# Interface mutations in a minibinder against a DUF1579 domain-containing protein

The starting design was a helical minibinder of 66 residues, modelled against the strands and loops of a DUF1579 domain-containing protein from Pseudomonadota. All structures and binding outcomes here were predicted, with no experimental measurements behind them.

Target sequence: MDSTHALHRIRNALAVIALISALPAVATATEPPPSARCSAAEYRQFDFWIGEWDTFEMDAPNGSSIARAEISPIVDGCALHERYQQSDGLVGDSLLSFDPVRRQWQQTWITNRGSNMVLWGELRDGALVLEGEAHLHDGAMILQRITWRTEGDAVRETAVLSTNGGESWEPTFDVLFRKREAQADDPAAR

Starting binder sequence: MTEKERKVYDLVLDGTDEEAAKLTDEELEEIKEIVLKISLKKGFRDFLLEGYAFIVDAKVLKARRQ

Modelled complex:
Amino acid sequence: MDSTHALHRIRNALAVIALISALPAVATATEPPPSARCSAAEYRQFDFWIGEWDTFEMDAPNGSSIARAEISPIVDGCALHERYQQSDGLVGDSLLSFDPVRRQWQQTWITNRGSNMVLWGELRDGALVLEGEAHLHDGAMILQRITWRTEGDAVRETAVLSTNGGESWEPTFDVLFRKREAQADDPAAR
Amino acid sequence: MTEKERKVYDLVLDGTDEEAAKLTDEELEEIKEIVLKISLKKGFRDFLLEGYAFIVDAKVLKARRQ
Repeated sequence: MDSTHALHRIRNALAVIALISALPAVATATEPPPSARCSAAEYRQFDFWIGEWDTFEMDAPNGSSIARAEISPIVDGCALHERYQQSDGLVGDSLLSFDPVRRQWQQTWITNRGSNMVLWGELRDGALVLEGEAHLHDGAMILQRITWRTEGDAVRETAVLSTNGGESWEPTFDVLFRKREAQADDPAAR
Repeated sequence: MTEKERKVYDLVLDGTDEEAAKLTDEELEEIKEIVLKISLKKGFRDFLLEGYAFIVDAKVLKARRQ
């Protein structure tokens, strides 16, 4: 059943069953269960971040949104995709996946400004804490540590970096993700 | 952002090599402080790292002095 089954359903039937070729409309079907290979509890540790978000400065929590983000499950629940669009024109995408051999999460973060980082880490004291390296043209290495923690229905993302191999850390950003109001867009027949 | 902060922001993201190479060590130290303030105040992701990279690139360009 698992071999070419999905391909069979999609590719088979144009000539034989025109009524089956209406398959695209069924794409609105409910979400399938996660892959059995990605069903361990750790794969759900980032699920609190799934959603459509606006982000806010912690200094001005009642201010204007500084970014919009969409985090969605991909690869049959084995990974998450982030699309991040900041008000100043930064656009970034990431993939987040759990590696069951390392027992760690990986994030790959890429932006329209040329950033390319890989971070690794795990759940620690109720937060996901991932760390990665950035290399500069003089050969220096900077460590970045990013923490995700729930705050009610919101998510707080904070970051620190170190220029001295982790001997000391300085704050870099601290933002709050709040669920985006959906009603303006849901009857999107507009 | 203040006018000075906006100028530093634009320099970090869009500054030319020639603009960067003209900066004195004192100016680069001031830029570093302002980059940190912008990053923390605005919550702009990657900006502190981009600012540090800019400062390093400026120092490399100055050392090459052509």

The binder docked mainly through helices 3 and 4 and the loop between them. In that loop, Arg45 formed salt bridges with target Glu82 and Glu157, while Asp46 hydrogen-bonded to target Trp109 and Ser115. Helix 3 lay against target Glu57, Pro171 and Thr172, and helix 4 covered target Leu136, Ile142 and Leu161. From helix 1, Tyr9 and Leu13 reached target Asp88 and Arg113, respectively.

Each variant was compared with the reference, meaning the best design up to that round.

## 1. Valine in place of Phe44

When valine was introduced in place of Phe44, predicted binding declined, and the starting design remained the reference. In the binder's loop, phenylalanine had rested against target Gln86 and Asp88, whereas valine kept only the Gln86 contact. Its short, β-branched side chain may have fitted this position poorly.

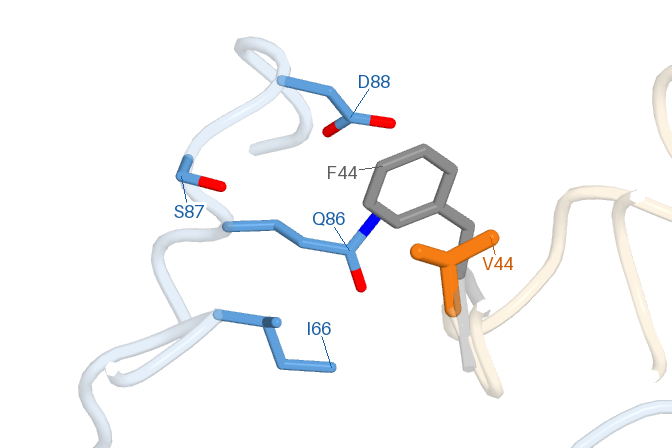
Valine (new side chain, orange) in place of Phe44 (old side chain, gray), with target Ile66, Gln86 and Asp88 in blue. Only one of the repeated predictions is pictured each time, with dashes for its possible hydrogen bonds; the text goes by what most predictions agree on, which may be fewer bonds.

## 2. Mutations at Leu40, Gly43 and Val56

In the model, methionine in place of Leu40, proline in place of Gly43 and leucine in place of Val56 appeared to leave the design far worse at binding, and all were discarded. Leu40 had contacted target Pro171 and Thr172, Val56 had contacted target Leu136 and Asp138, and Gly43 had only grazed the surface. The variant could not be placed reliably on the target, so its contacts were unknown. Proline may have distorted a loop that relied on glycine's flexibility, but its effect was not isolated.

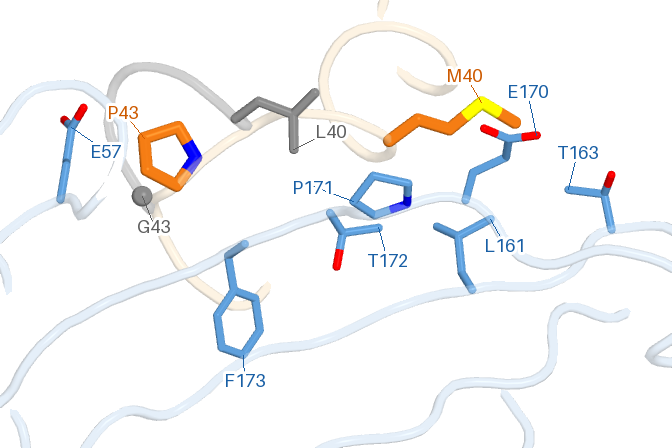
Proline in place of Gly43 and methionine in place of Leu40, with target Glu57, Pro171, Thr172 and Phe173.

## 3. Leucine in place of Lys41

Grafting leucine onto the reference in place of Lys41 left its predicted grip essentially unchanged, and the mutation was not kept. Lysine, in helix 3, had brushed target Glu57 and Asp59, and leucine brushed only Glu57. Such a peripheral charge probably contributed little.

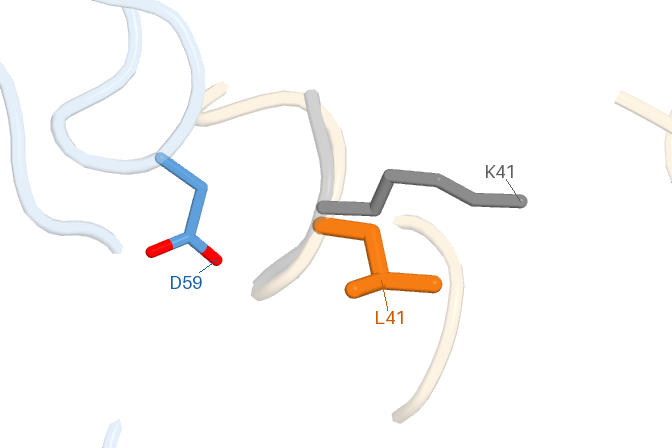
Leucine in place of Lys41, with target Asp59.

## 4. Serine in place of Val56

With serine in place of Val56, the binder was predicted to bind more strongly and became the reference. Serine preserved valine's packing against target Leu136 and Asp138 and added hydrogen bonds to the backbone and side chain of Asp138. Further along helix 4, binder Val60 also came into contact with that aspartate. A small hydroxyl-bearing residue plausibly suited this polar target loop better than a hydrocarbon side chain.

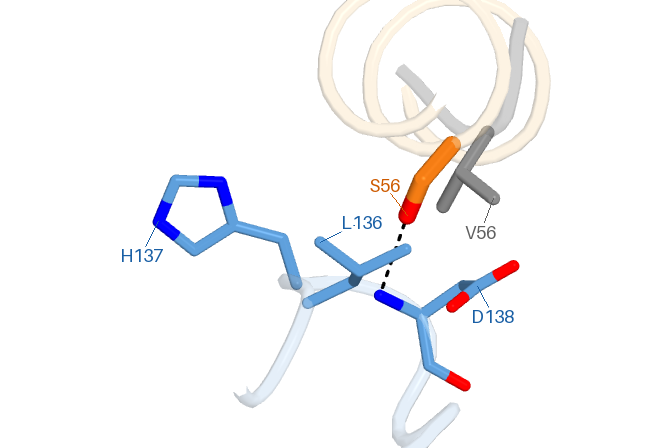
Serine in place of Val56, with target Leu136, His137 and Asp138.

## 5. Mutations at Leu36 and Asp46

Introducing tyrosine in place of Leu36 and asparagine in place of Asp46 gave no clear shift in computed binding, so the reference stood. Either residue at binder position 36 only skimmed target Glu170 and Pro171. Asparagine lost aspartate's packing against target Trp109 but kept the hydrogen bonds to Trp109 and Ser115, suggesting that these mattered more than the negative charge.

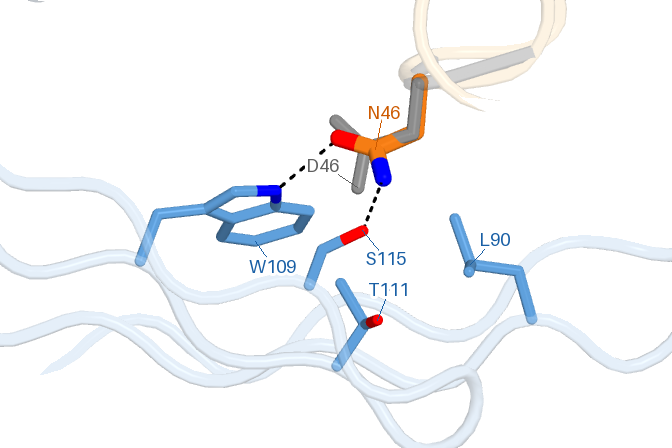
Asparagine in place of Asp46, with target Leu90, Trp109 and Ser115.

## 6. Mutations at Lys42 and Phe44

On balance, histidine in place of Lys42 and leucine in place of Phe44 left predicted binding unaffected, and the reference was retained. Histidine gave up lysine's salt bridge to target Glu57, making only glancing contact with Glu57 and Ile66. Leucine, like valine earlier, packed against target Gln86 but not Asp88. Losing the Asp88 contact therefore seemed insufficient to explain the decline in round 1.

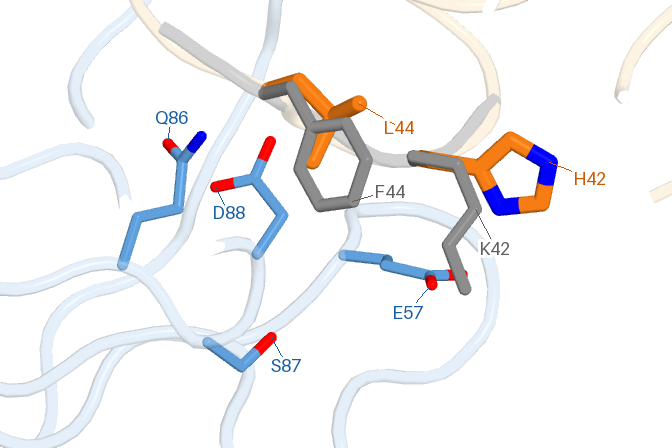
Leucine in place of Phe44 and histidine in place of Lys42, with target Glu57, Gln86 and Asp88.

## 7. Mutations at Phe44, Asp46 and Asp57

When the reference received glutamine in place of Phe44, serine in place of Asp46 and histidine in place of Asp57, modelled binding declined, and none was kept. Glutamine exchanged phenylalanine's packing for a hydrogen bond to target Gln86. Serine still bonded to target Trp109 but not Ser115, and histidine leaned on target His137 without aspartate's hydrogen bond. The salt bridge from binder Lys42 to target Glu57 also disappeared. The decline could not be assigned to any one change.

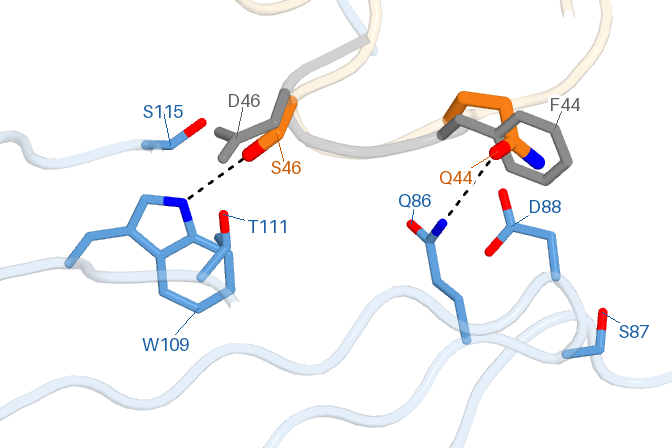
Glutamine in place of Phe44 and serine in place of Asp46, with target Gln86, Asp88, Trp109 and Ser115.

## 8. Histidine in place of Lys42

In the model, histidine in place of Lys42 alone appeared to leave the design no better or worse at binding, and the reference was unchanged. A hydrogen bond to target Glu57 replaced lysine's packing and salt bridge, implying that the ion pair was dispensable.

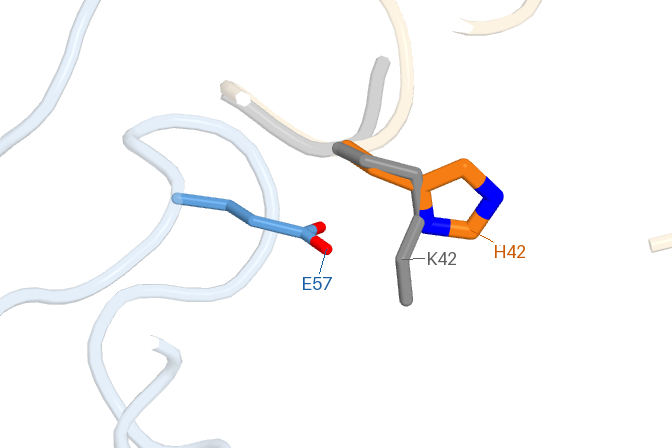
Histidine in place of Lys42, with target Glu57.

## 9. Mutations at Arg45 and Glu50

Grafting in leucine in place of Arg45 and arginine in place of Glu50 loosened the predicted grip, and both were dropped. Leucine kept the backbone hydrogen bond to target Gln86 and lay against target Tyr84, Phe173 and Val175, but could not form salt bridges with Glu82 and Glu157. Binder Arg50 retained glutamate's hydrogen bond to target Ser115 but lost contact with target Arg113, and binder Lys42 lost its salt bridge. Unpaired target carboxylates and repulsion between arginines were both plausible causes.

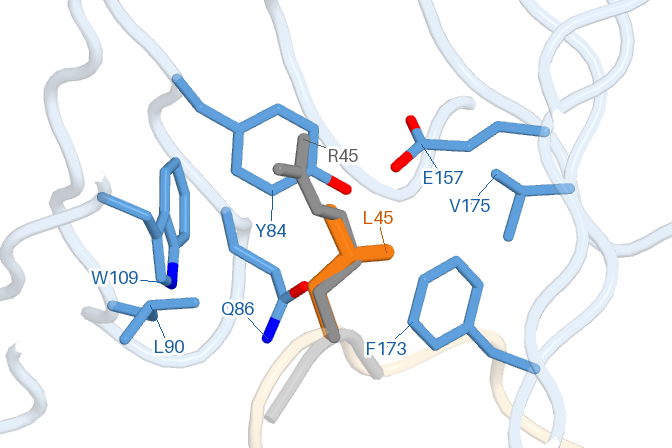
Leucine in place of Arg45, with target Tyr84, Trp109, Glu157 and Phe173.

## 10. Mutations at Phe44 and Ser56

With serine in place of Phe44 and asparagine in place of Ser56, the binder was expected to bind far more weakly, and the variant was set aside. Ser44 hydrogen-bonded to target Gln86 but lacked phenylalanine's packing, and binder Ser39 lost its bond to the backbone of target Thr172. Asn56 kept serine's contacts and added a bond to the backbone of target His137. This pointed toward the mutation at position 44, although a cost from the larger asparagine could not be excluded.

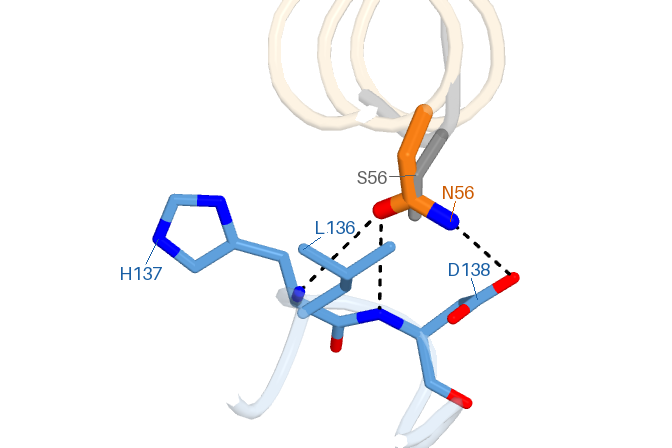
Asparagine in place of Ser56, with target Leu136, His137 and Asp138.

## 11. Mutations at Leu48 and Leu49

Introducing asparagine in place of Leu48 and methionine in place of Leu49 gave an improvement in predicted binding, and both entered the reference. In helix 4, Asn48 maintained packing against target Leu161 and Thr172 and added hydrogen bonds to Gln144 and Thr172. Met49 kept the contact with target Ile142 and extended to Gln144, while binder Leu36 gained contact with target Thr172. Either the new polar bonds or methionine's flexible reach might have helped.

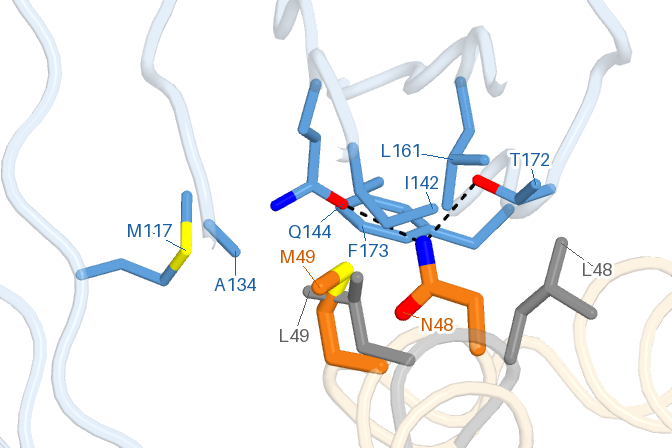
Asparagine in place of Leu48 and methionine in place of Leu49, with target Ile142, Gln144, Leu161 and Thr172.

## 12. Methionine in place of Leu13

The net result of methionine in place of Leu13 was little change in computed binding, and it was not adopted. Both side chains reached from helix 1 to target Arg113, as might be expected of similarly sized nonpolar residues. Binder Met49 lost its contact with target Gln144 at no evident cost.

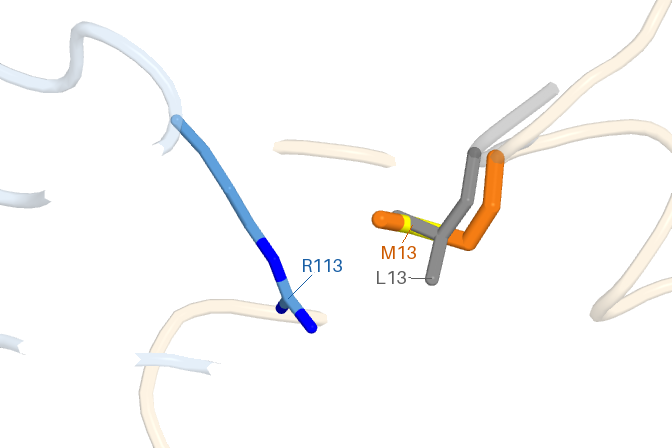
Methionine in place of Leu13, with target Arg113.

## 13. Mutations at Lys42, Phe44 and Asn48

When histidine in place of Lys42, leucine in place of Phe44 and alanine in place of Asn48 were introduced together, predicted binding improved, making this variant the reference. Histidine traded the salt bridge with target Glu57 for a hydrogen bond. Phenylalanine had packed against target Ile66, Gln86 and Asp88, whereas leucine made only light contact. Alanine still touched target Thr172 but lost asparagine's hydrogen bonds and its contact with target Leu161. Binder Leu36 no longer rested on target Thr172.

These sparser contacts did not explain the gain. The first two mutations had been neutral in round 6, hinting at a role for alanine, but that comparison used a different reference.

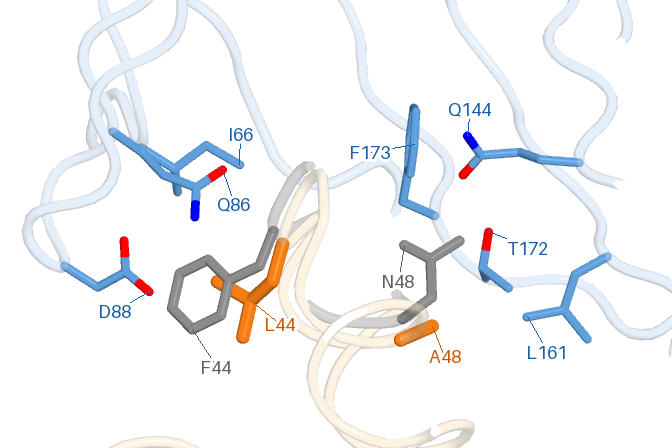
Alanine in place of Asn48 and leucine in place of Phe44, with target Gln86, Gln144, Leu161 and Thr172.

## 14. Asparagine in place of Ser39

In the model, asparagine in place of Ser39 appeared to leave the design worse at binding, so serine stayed. Asparagine preserved the hydrogen bond to the backbone of target Thr172 and also packed against that residue. Binder Leu44 gained contact with target Gln86, while binder Asp46 lost contact with target Leu90. The larger side chain in helix 3 may have shifted the neighbouring loop, though the contacts gave no clear cause.

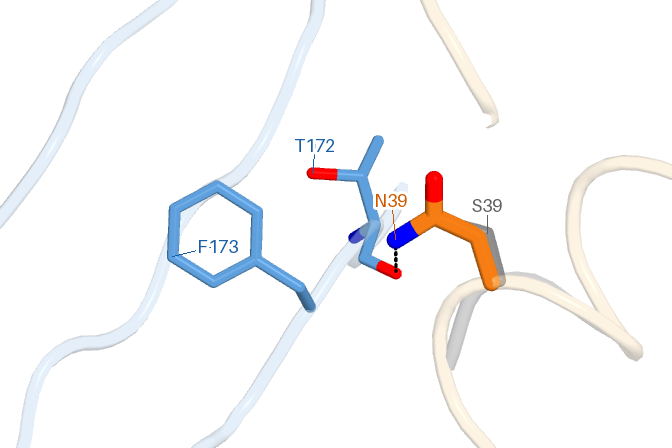
Asparagine in place of Ser39, with target Thr172 and Phe173.

## 15. Histidine in place of Lys41

Grafting histidine onto the reference in place of Lys41 left its modelled grip much the same, and lysine was retained. Lysine had grazed target Glu57, and histidine grazed both Glu57 and Asp59. Binder His42 lost its hydrogen bond to target Glu57, again suggesting that this edge of the interface mattered little.

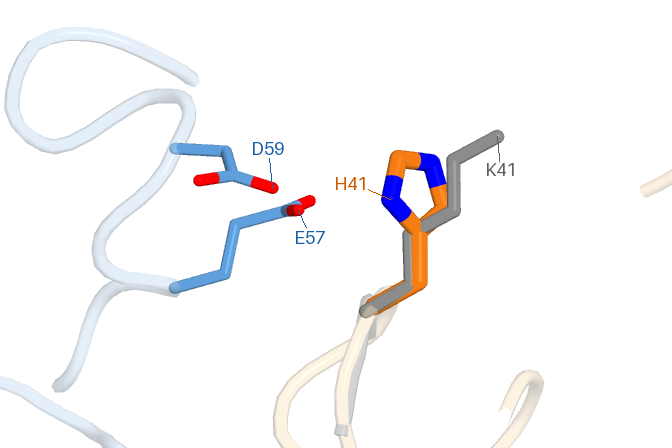
Histidine in place of Lys41, with target Glu57 and Asp59.

## 16. Mutations at Tyr52 and Ala53

With methionine in place of Tyr52 and glycine in place of Ala53, the binder was predicted to bind about as strongly as before, and neither was kept. Tyrosine had covered target Ile142, Leu161 and Thr163, whereas methionine only skimmed Leu136, Ile142 and Leu161. Binder position 53 scarcely reached target Leu136 in either form. A new contact between binder Leu40 and target Met58 may have compensated, or the tyrosine's packing may have been dispensable.

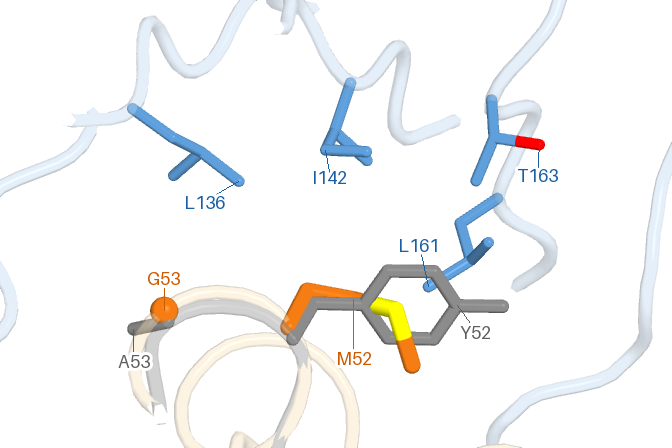
Methionine in place of Tyr52 and glycine in place of Ala53, with target Leu136, Ile142, Leu161 and Thr163.

## Final design and target preferences

The best design came from round 13 and was predicted to bind far better than the start, from which it differed by carrying His42, Leu44, Ala48, Met49 and Ser56.

Final binder sequence: MTEKERKVYDLVLDGTDEEAAKLTDEELEEIKEIVLKISLKHGLRDFAMEGYAFISDAKVLKARRQ

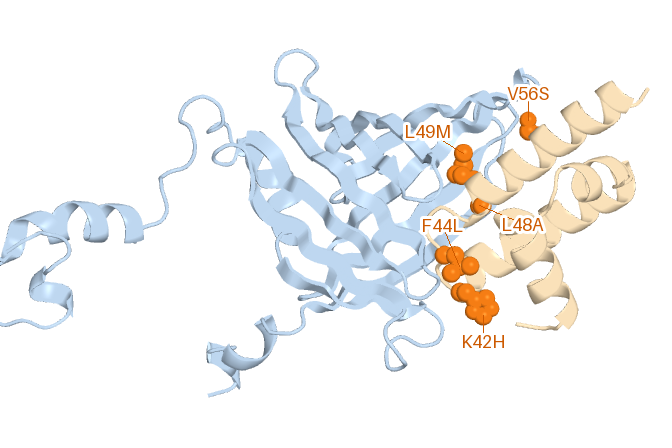
The final complex, with the target in pale blue, the binder in pale orange and side chains that differ from the start as orange spheres.

The predictions favored a binder loop with arginine at position 45, facing target Glu82 and Glu157, and aspartate or asparagine at 46, bonding to target Trp109 and Ser115. Binder position 44 accepted the larger nonpolar residues phenylalanine and leucine. On either side of the loop, serine was preferred at 39, against the backbone of target Thr172, and at 56, against target Asp138. Binder Ala48 and Met49 were favored beside target Thr172 and Ile142, though neither was tested alone. Binder positions 13, 41 and 42 tolerated the alternatives tried.

The predictions argued most directly against valine at binder positions 44 and 56 and asparagine at 39. Less certainly, because these came in combinations, they disfavored proline at 43, polar side chains at 44, and removing Arg45 while reversing the charge at 50.